Biochemist: The target is an HTH domain protein from Halobacteria, with this sequence: MRIRRGEFERIRTVLAEADPDEPLTAREILDLLDEHGESFDSAHRVATVLGREADAGPIEVVDGQPYRYRLGEEAR

The starting nanobody is: QLQLVESGGGLVQAGGSMRLSCAASGTIRKYVMGWHRQAPGKQRELVAKIFGRAPKYDDSVKGRFTISRDNTKNTVYLQMNSLKVEDTAVYYCAAKRIGNPELGYWGQGTQVTVSS

Structure prediction before any mutation:
């Protein structure tokens, strides 16, 4: 049983493996997570988790409507 | 609308190799691209899929098949090595848009026949 695998680490692992060519919206990331067997309740939840990580630098947020996200180089 | 056209199928001897191509009418960057196959009398099954740099394979083809993509040509490939008679099927290219799961597209298929 895995203990304390947080929501960010679940997202980070999938993003690192897929290494998308473009930053993705939270909804696109939600669908990508589902394709990799990682379910989240909503795109809003994904955006909340990633927004917390943008300030510290592991996640780059690309301005727009909606926001788009990619891993920073050091989070890979 | 994304249109998909497969090519590269044909007849090959067991143990041989073949490369399938799937040309898309537009960008494939935000699609999960895949190859499916359907043998006579069987259900269509996933062979391989790819998004970004992350391929996934059915266990029956791991180590023998390689999926790849070229975003500048909007083309997806399936390199098939060590072909077996049981790989005989119609191979279909498929695309599923991330972020909009109702958008899915299929090609018309290309026949692959592996003779012993």
């Amino acid at each position: 049983m895995r203990i304390r695998r947080g929501e960010f680490e679940r997202i980070r692992t999938v993003l690192a493996e897929a290494d998308p060519d473009e930053p993705l919206t939270a909804r696109e990331i939600l669908d990508l997570l589902d394709e990799h067997g990682e379910s989240f309740d909503s795109a809003h939840r994904v955006a909340t988790v990633l927004g917390r990580e943008a300030d510290a630098g592991p996640i780059e947020v690309v301005d727009g409507q909606p926001y788009r996200y990619r891993l920073g180089e050091e989070a890979r | 609308q994304l249109q998909l056209v497969e090519s590269g199928g044909g007849l090959v001897q067991a143990g041989g190799s073949m490369r399938l191509s799937c040309a898309a009418s537009g960008t494939i960057r935000k699609y999960v691209m895949g190859w499916h196959r359907q043998a006579p009398g069987k259900q269509r099954e996933l062979v391989a899929k790819i998004f970004g740099r992350a391929p996934k394979y059915d266990d029956s083809v791991k180590g023998r098949f390689t999926i790849s993509r070229d975003n500048t040509k909007n083309t997806v490939y399936l390199q098939m090595n060590s072909l077996k008679v049981e790989d005989t099927a119609v191979y279909y290219c498929a695309a599923k848009r991330i972020g909009n799961p109702e958008l899915g597209y299929w090609g018309q298929g290309t026949q692959v026949t592996v003779s012993s």

Structural biologist: All structures and binding effects here are computed predictions, so experiments might show something different.

Biochemist: Numbering sequentially along each chain, what does p.Gly52Ser do in the nanobody's CDR2?

Structural biologist: It is predicted to be neutral. Glycine only grazes the target's Ala18 and Asp19, whereas serine hydrogen-bonds to their backbone. Other contacts shift too, without net benefit, so the parent sequence, our best design so far, keeps glycine.

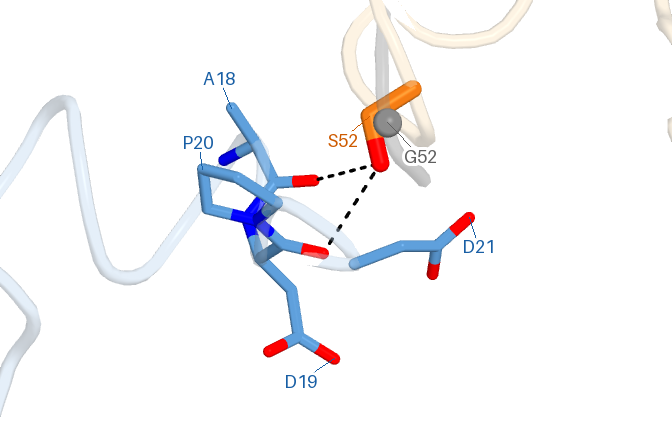
p.Gly52Ser, with the old residue gray, the new one orange, and target Ala18, Asp19, Pro20 and Asp21 blue. Dashes in these pictures mark polar contacts in a single prediction; some don't hold up in repeat predictions, and the text doesn't count them.

Biochemist: What about p.Asn100Arg in CDR3?

Structural biologist: Predicted binding is weaker. Asn100 hardly reaches the target's Asp31, and the mutant cannot be placed reliably, so the contacts leave the loss unexplained.

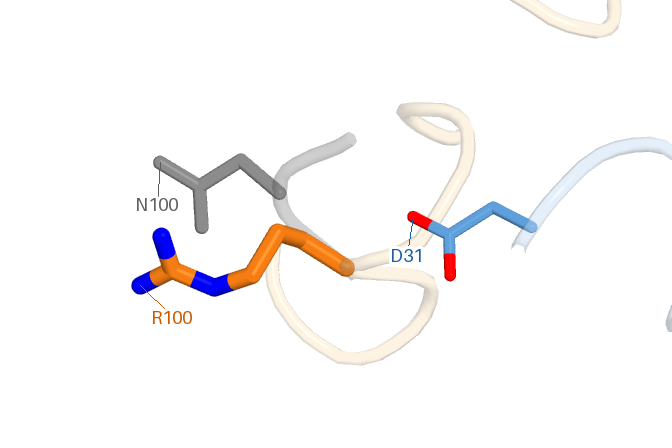
p.Asn100Arg overlaid on the parent pose, with target Asp31.

Biochemist: And p.Lys96Tyr/p.Gly99Arg, in the same loop?

Structural biologist: That is predicted to be strongly deleterious. Tyrosine cannot reproduce Lys96's salt bridge to target Glu35, and arginine may crowd the spot where Gly99's backbone hydrogen-bonds to target Asp31. No dependable pose emerges, and either mutation could be responsible.

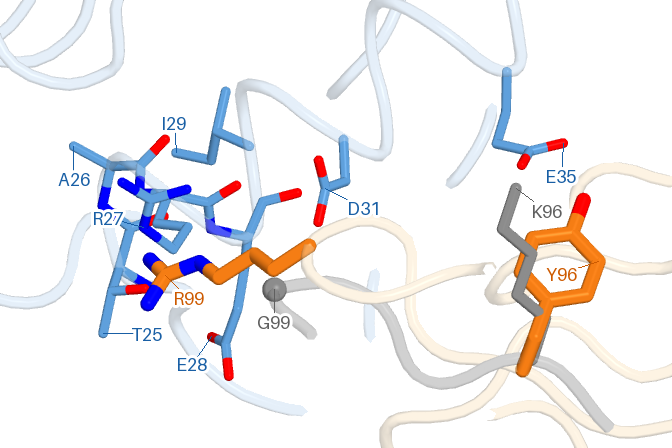
p.Lys96Tyr/p.Gly99Arg overlaid on the parent pose, with target residues including Asp31 and Glu35.

Biochemist: How does p.Ile98Asn in CDR3 fare?

Structural biologist: It is expected to reduce affinity sharply. Ile98 rests against the target's Leu24 and Glu28. The mutant's placement is uncertain, but a polar amide probably substitutes poorly for that hydrocarbon packing.

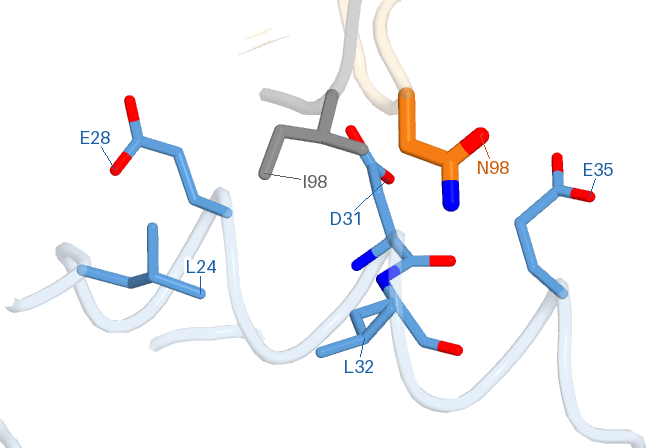
p.Ile98Asn on the parent pose, with target residues including Leu24 and Glu28.

Biochemist: What happens with p.Phe51Ile/p.Arg53Met in CDR2?

Structural biologist: Predicted binding is far weaker. Phe51 covers a hydrophobic patch of target Pro20, Leu24 and Leu32, while Arg53 forms a salt bridge with target Asp19. Losing the ring, the charge or both could matter, though the new contacts cannot be trusted.

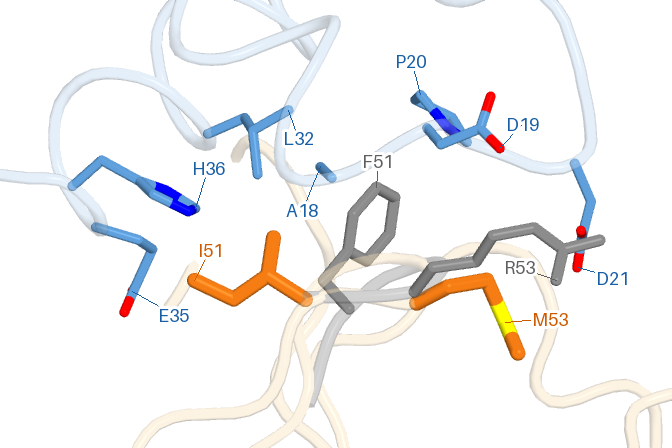
p.Phe51Ile/p.Arg53Met on the parent pose, with target residues including Asp19, Pro20 and Leu32.

Biochemist: And p.Ile98Lys?

Structural biologist: It is predicted to impair binding severely, with no reliable pose. Despite the acidic surroundings, lysine fares poorly just as asparagine does, suggesting that this position needs hydrophobic packing.

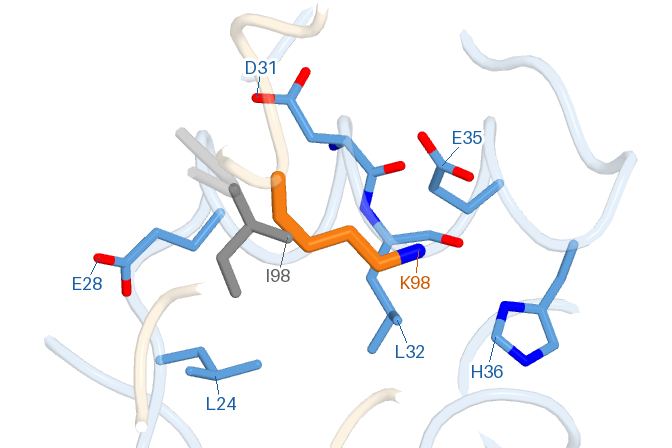
p.Ile98Lys on the parent pose, with target residues including Leu24, Glu28 and Leu32.

Biochemist: What does p.Lys30Arg/p.Arg53Lys do, across CDR1 and CDR2?

Structural biologist: It is expected to enhance affinity greatly, and this mutant becomes the parent sequence. Lys30 pairs with target Glu28; arginine's broader charged group also reaches Glu22, though it sits near the target's like-charged Arg68. Lys53 preserves the salt bridge to target Asp19 and the backbone hydrogen bond to Ala18. Neither mutation appears alone, so the credit cannot be assigned.

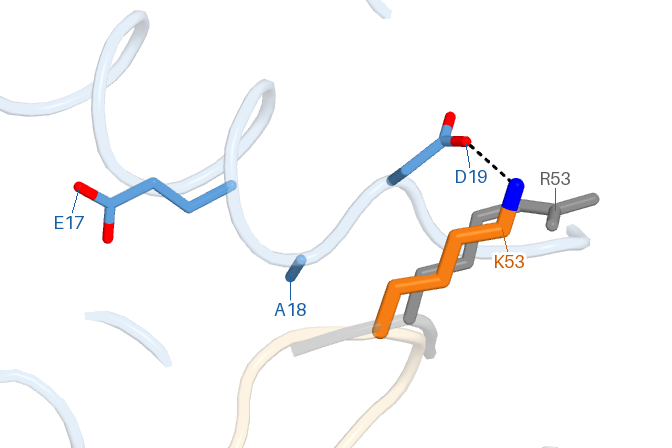
p.Arg53Lys with target Glu17, Ala18 and Asp19.

Biochemist: How about p.Arg29Asn/p.Lys56Ser/p.Lys96Arg, one in each CDR?

Structural biologist: This is predicted to be beneficial, and all three are carried forward. Asn29 trades a salt bridge with target Asp21 for packing there and a hydrogen bond to Glu22. Ser56 gives up lysine's contact with target His36. Arg96 bridges to target Asp31 as well as Glu35, which may outweigh the losses.

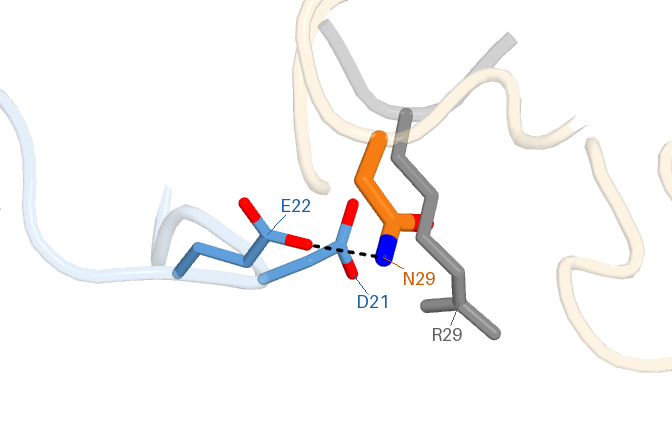
p.Arg29Asn with target Asp21 and Glu22.

Biochemist: What is the effect of p.Arg30Gln?

Structural biologist: Predicted binding is about the same, and the parent sequence keeps arginine. Glutamine loses the salt bridges to target Glu22 and Glu28 and merely brushes the surface. Perhaps relief of repulsion from target Arg68 compensates.

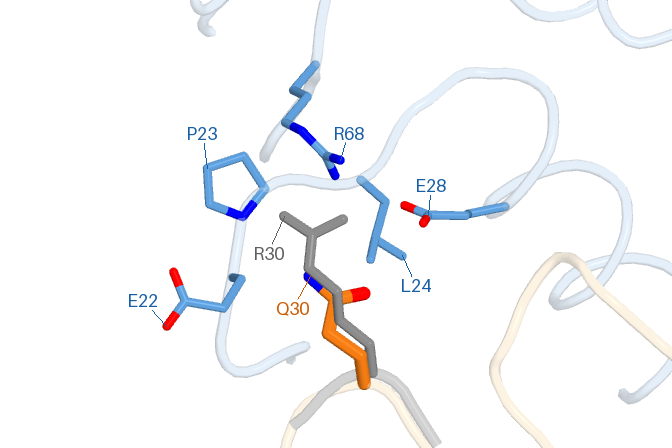
p.Arg30Gln with target residues including Glu22, Glu28 and Arg68.

Biochemist: And p.Arg30Gly/p.Phe51Leu/p.Arg96Lys?

Structural biologist: The combination is predicted to be highly deleterious. It removes Arg30's charge, Phe51's ring and the Arg96 group that spans target Asp31 and Glu35. The resulting arrangement is uncertain, and the effects cannot be separated.

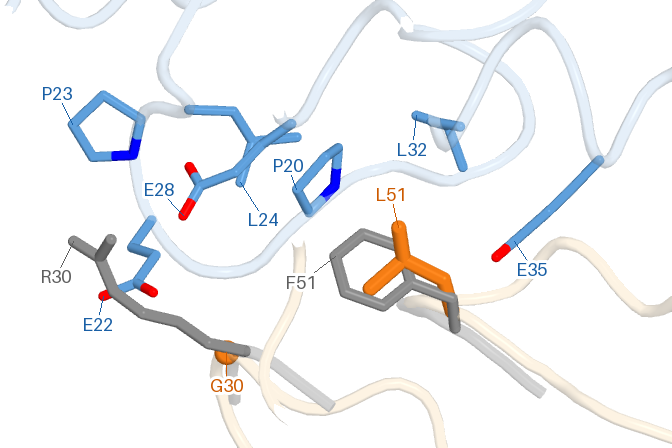
p.Arg30Gly/p.Phe51Leu with target residues including Pro20, Glu22, Glu28 and Leu32.

Biochemist: What about p.Phe51Ile/p.Arg96Leu?

Structural biologist: Expected affinity falls steeply. Leucine cannot form Arg96's salt bridges, and isoleucine may cover the target's hydrophobic patch less fully than phenylalanine. Both explanations are inferences, since this mutant has no convincing pose.

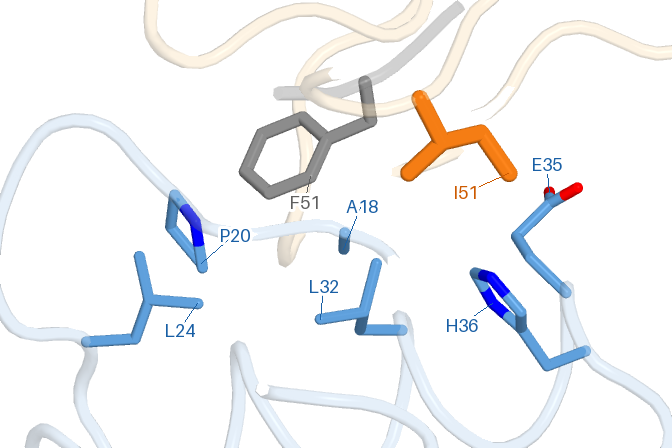
p.Phe51Ile with target residues including Pro20, Leu24 and Leu32.

Biochemist: What does p.Arg96Lys do alone?

Structural biologist: It is predicted to impair binding. Lysine keeps the salt bridge to target Glu35 but loses Asp31. These acids lie a helical turn apart, and arginine's guanidinium seems better shaped to span them. That supports a role for Arg96 in the earlier triple mutant's gain.

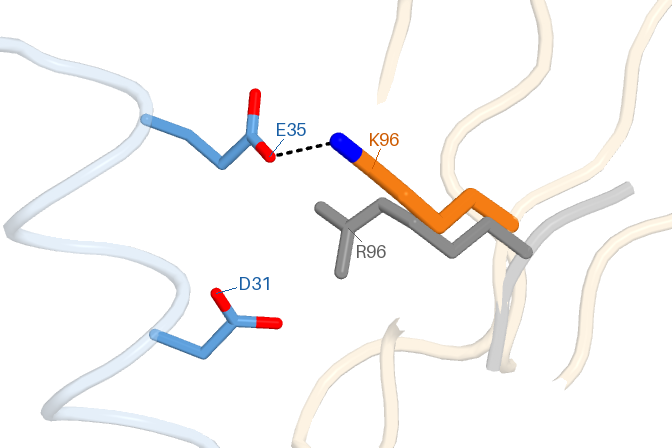
p.Arg96Lys with target Asp31 and Glu35.

Biochemist: And p.Asn29Arg/p.Lys49Ala/p.Arg96Lys?

Structural biologist: Predicted binding is much weaker. Arg29 regains its salt bridge to target Asp21, but framework Asn71 loses its hydrogen bond there. Ala49 in CDR2 forfeits lysine's bridge to target Glu35, and Lys96 again misses Asp31. The drop exceeds that of p.Arg96Lys alone, implicating one or both companions.

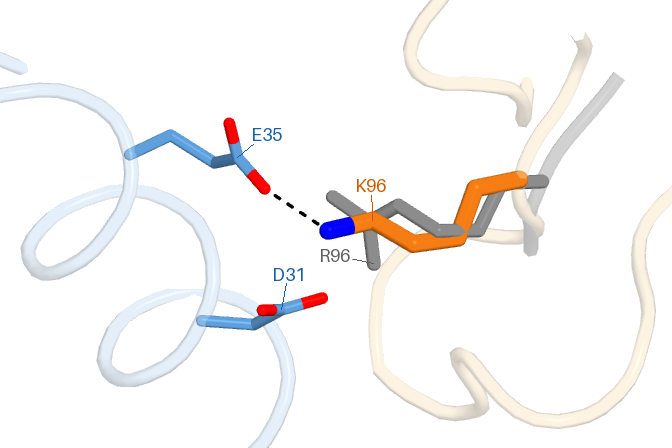
The p.Arg96Lys mutation of this mutant, with target Asp31 and Glu35.

Biochemist: How does p.Asn29Gly/p.Lys53Arg/p.Arg96Lys compare with the parent sequence?

Structural biologist: It is expected to reduce affinity greatly. Gly29 loses the hydrogen bond to target Glu22 and most contact with Asp21, while Lys96 loses target Asp31. Arg53 makes the same contacts as lysine, although that does not prove the swap harmless.

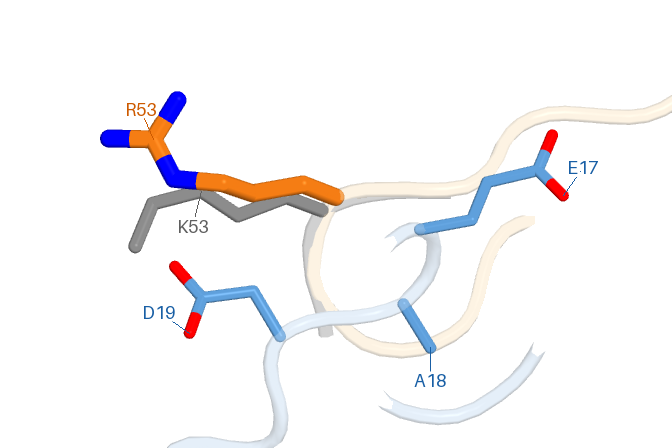
p.Lys53Arg with target Glu17, Ala18 and Asp19.

Biochemist: What happens with p.Ile98Lys/p.Gly99Phe?

Structural biologist: The pair is predicted to be strongly deleterious. In the parent sequence, Ile98 now lies against target Glu28, Asp31 and Leu32, and Gly99's backbone bonds to Asp31. The mutant sits differently, with Lys98 pairing with target Glu35 and Phe99 on the hydrophobic patch. These contacts apparently cannot replace the original arrangement.

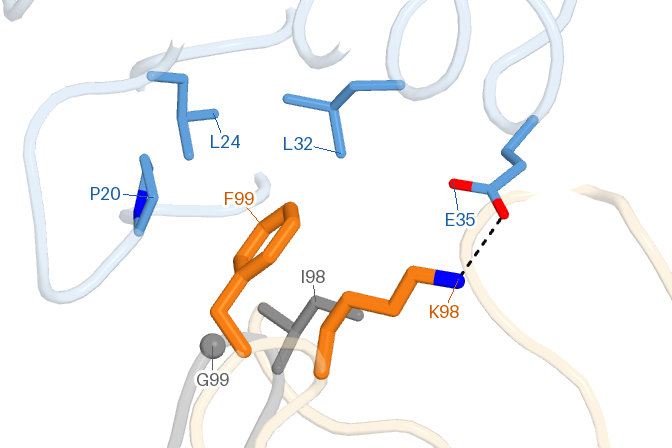
p.Ile98Lys/p.Gly99Phe, with the parent overlaid on the new pose beside target Pro20, Leu24, Leu32 and Glu35.

Biochemist: And p.Gly99Arg by itself?

Structural biologist: Predicted binding is far weaker. No trustworthy pose results, but a bulky side chain plausibly keeps the backbone from approaching target Asp31, even with a complementary charge.

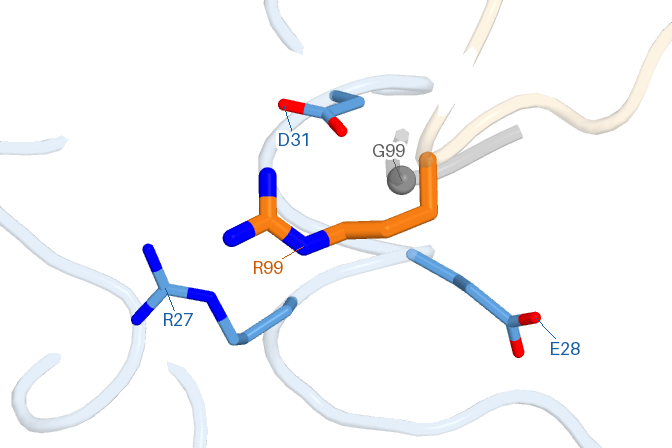
p.Gly99Arg with target Arg27, Glu28 and Asp31.

Biochemist: What does p.Ser56Ile do in CDR2?

Structural biologist: It is predicted to improve binding and joins the parent sequence. Serine makes no lasting contact, whereas isoleucine nestles against the target's Glu35 and His36, and binder Lys49 gains packing against Glu35. The larger nonpolar side chain probably gives a closer fit to this helix.

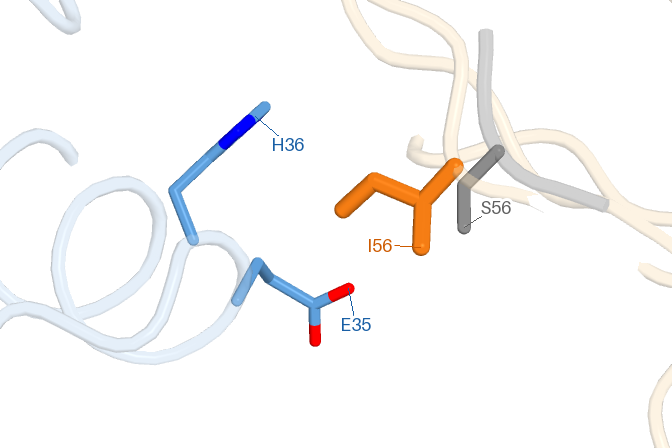
p.Ser56Ile with target Glu35 and His36.

Biochemist: And p.Lys49Gly/p.Gly52Asp/p.Ala54Leu, also in CDR2?

Structural biologist: A large loss of affinity is expected. Gly49 abandons the salt bridge to target Glu35. Asp52 touches target Pro20 and hydrogen-bonds to Asp21's backbone, but brings negative charges together. Leu54 keeps alanine's contacts with target Glu17 and Ala18 and adds His36. The electrostatic costs may outweigh the added packing.

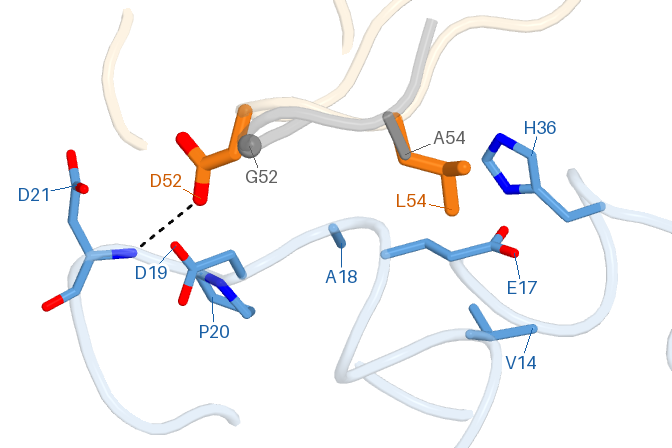
p.Gly52Asp/p.Ala54Leu with target residues including Glu17, Ala18, Asp21 and His36.

Biochemist: Which design ranks highest overall?

Structural biologist: The one carrying p.Arg29Asn/p.Lys30Arg/p.Arg53Lys/p.Lys56Ile/p.Lys96Arg relative to the start. Its predicted binding is far stronger than the starting nanobody's, and its interface is modelled with confidence. Its sequence is: QLQLVESGGGLVQAGGSMRLSCAASGTINRYVMGWHRQAPGKQRELVAKIFGKAPIYDDSVKGRFTISRDNTKNTVYLQMNSLKVEDTAVYYCAARRIGNPELGYWGQGTQVTVSS

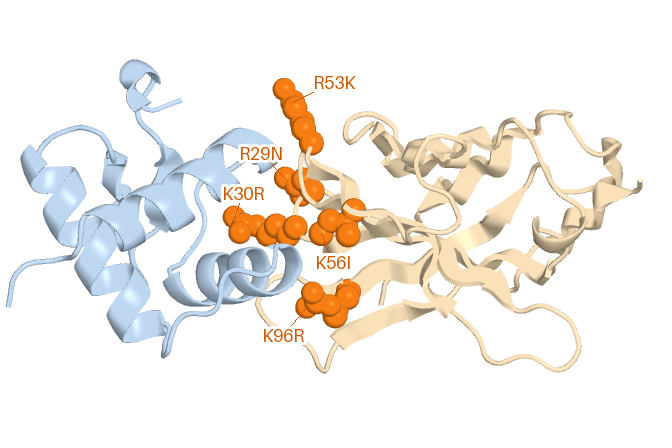
The whole final complex, with the target pale blue, the binder pale orange and side chains that differ from the start as orange spheres.

Biochemist: So what does this target want from a binder?

Structural biologist: The predictions favor well-placed positive charges around a hydrophobic center. Binder Arg96 spans target Asp31 and Glu35 and outranks lysine, while Lys49 and Lys53 meet target Glu35 and Asp19, respectively. Binder position 30 accepts arginine or glutamine. For packing, the predictions favor Ile98 against the target helix, Ile56 beside target His36, and probably aromatic Phe51 over target Pro20, Leu24 and Leu32. The evidence for binder positions 49, 51 and 53 comes only from combined mutations.

They also favor keeping Gly99, whose backbone bonds to target Arg27 and Asp31 in the final design. They disfavor polar or charged residues at binder position 98, bulk at 99, arginine at 100 and, less certainly, an acid at 52.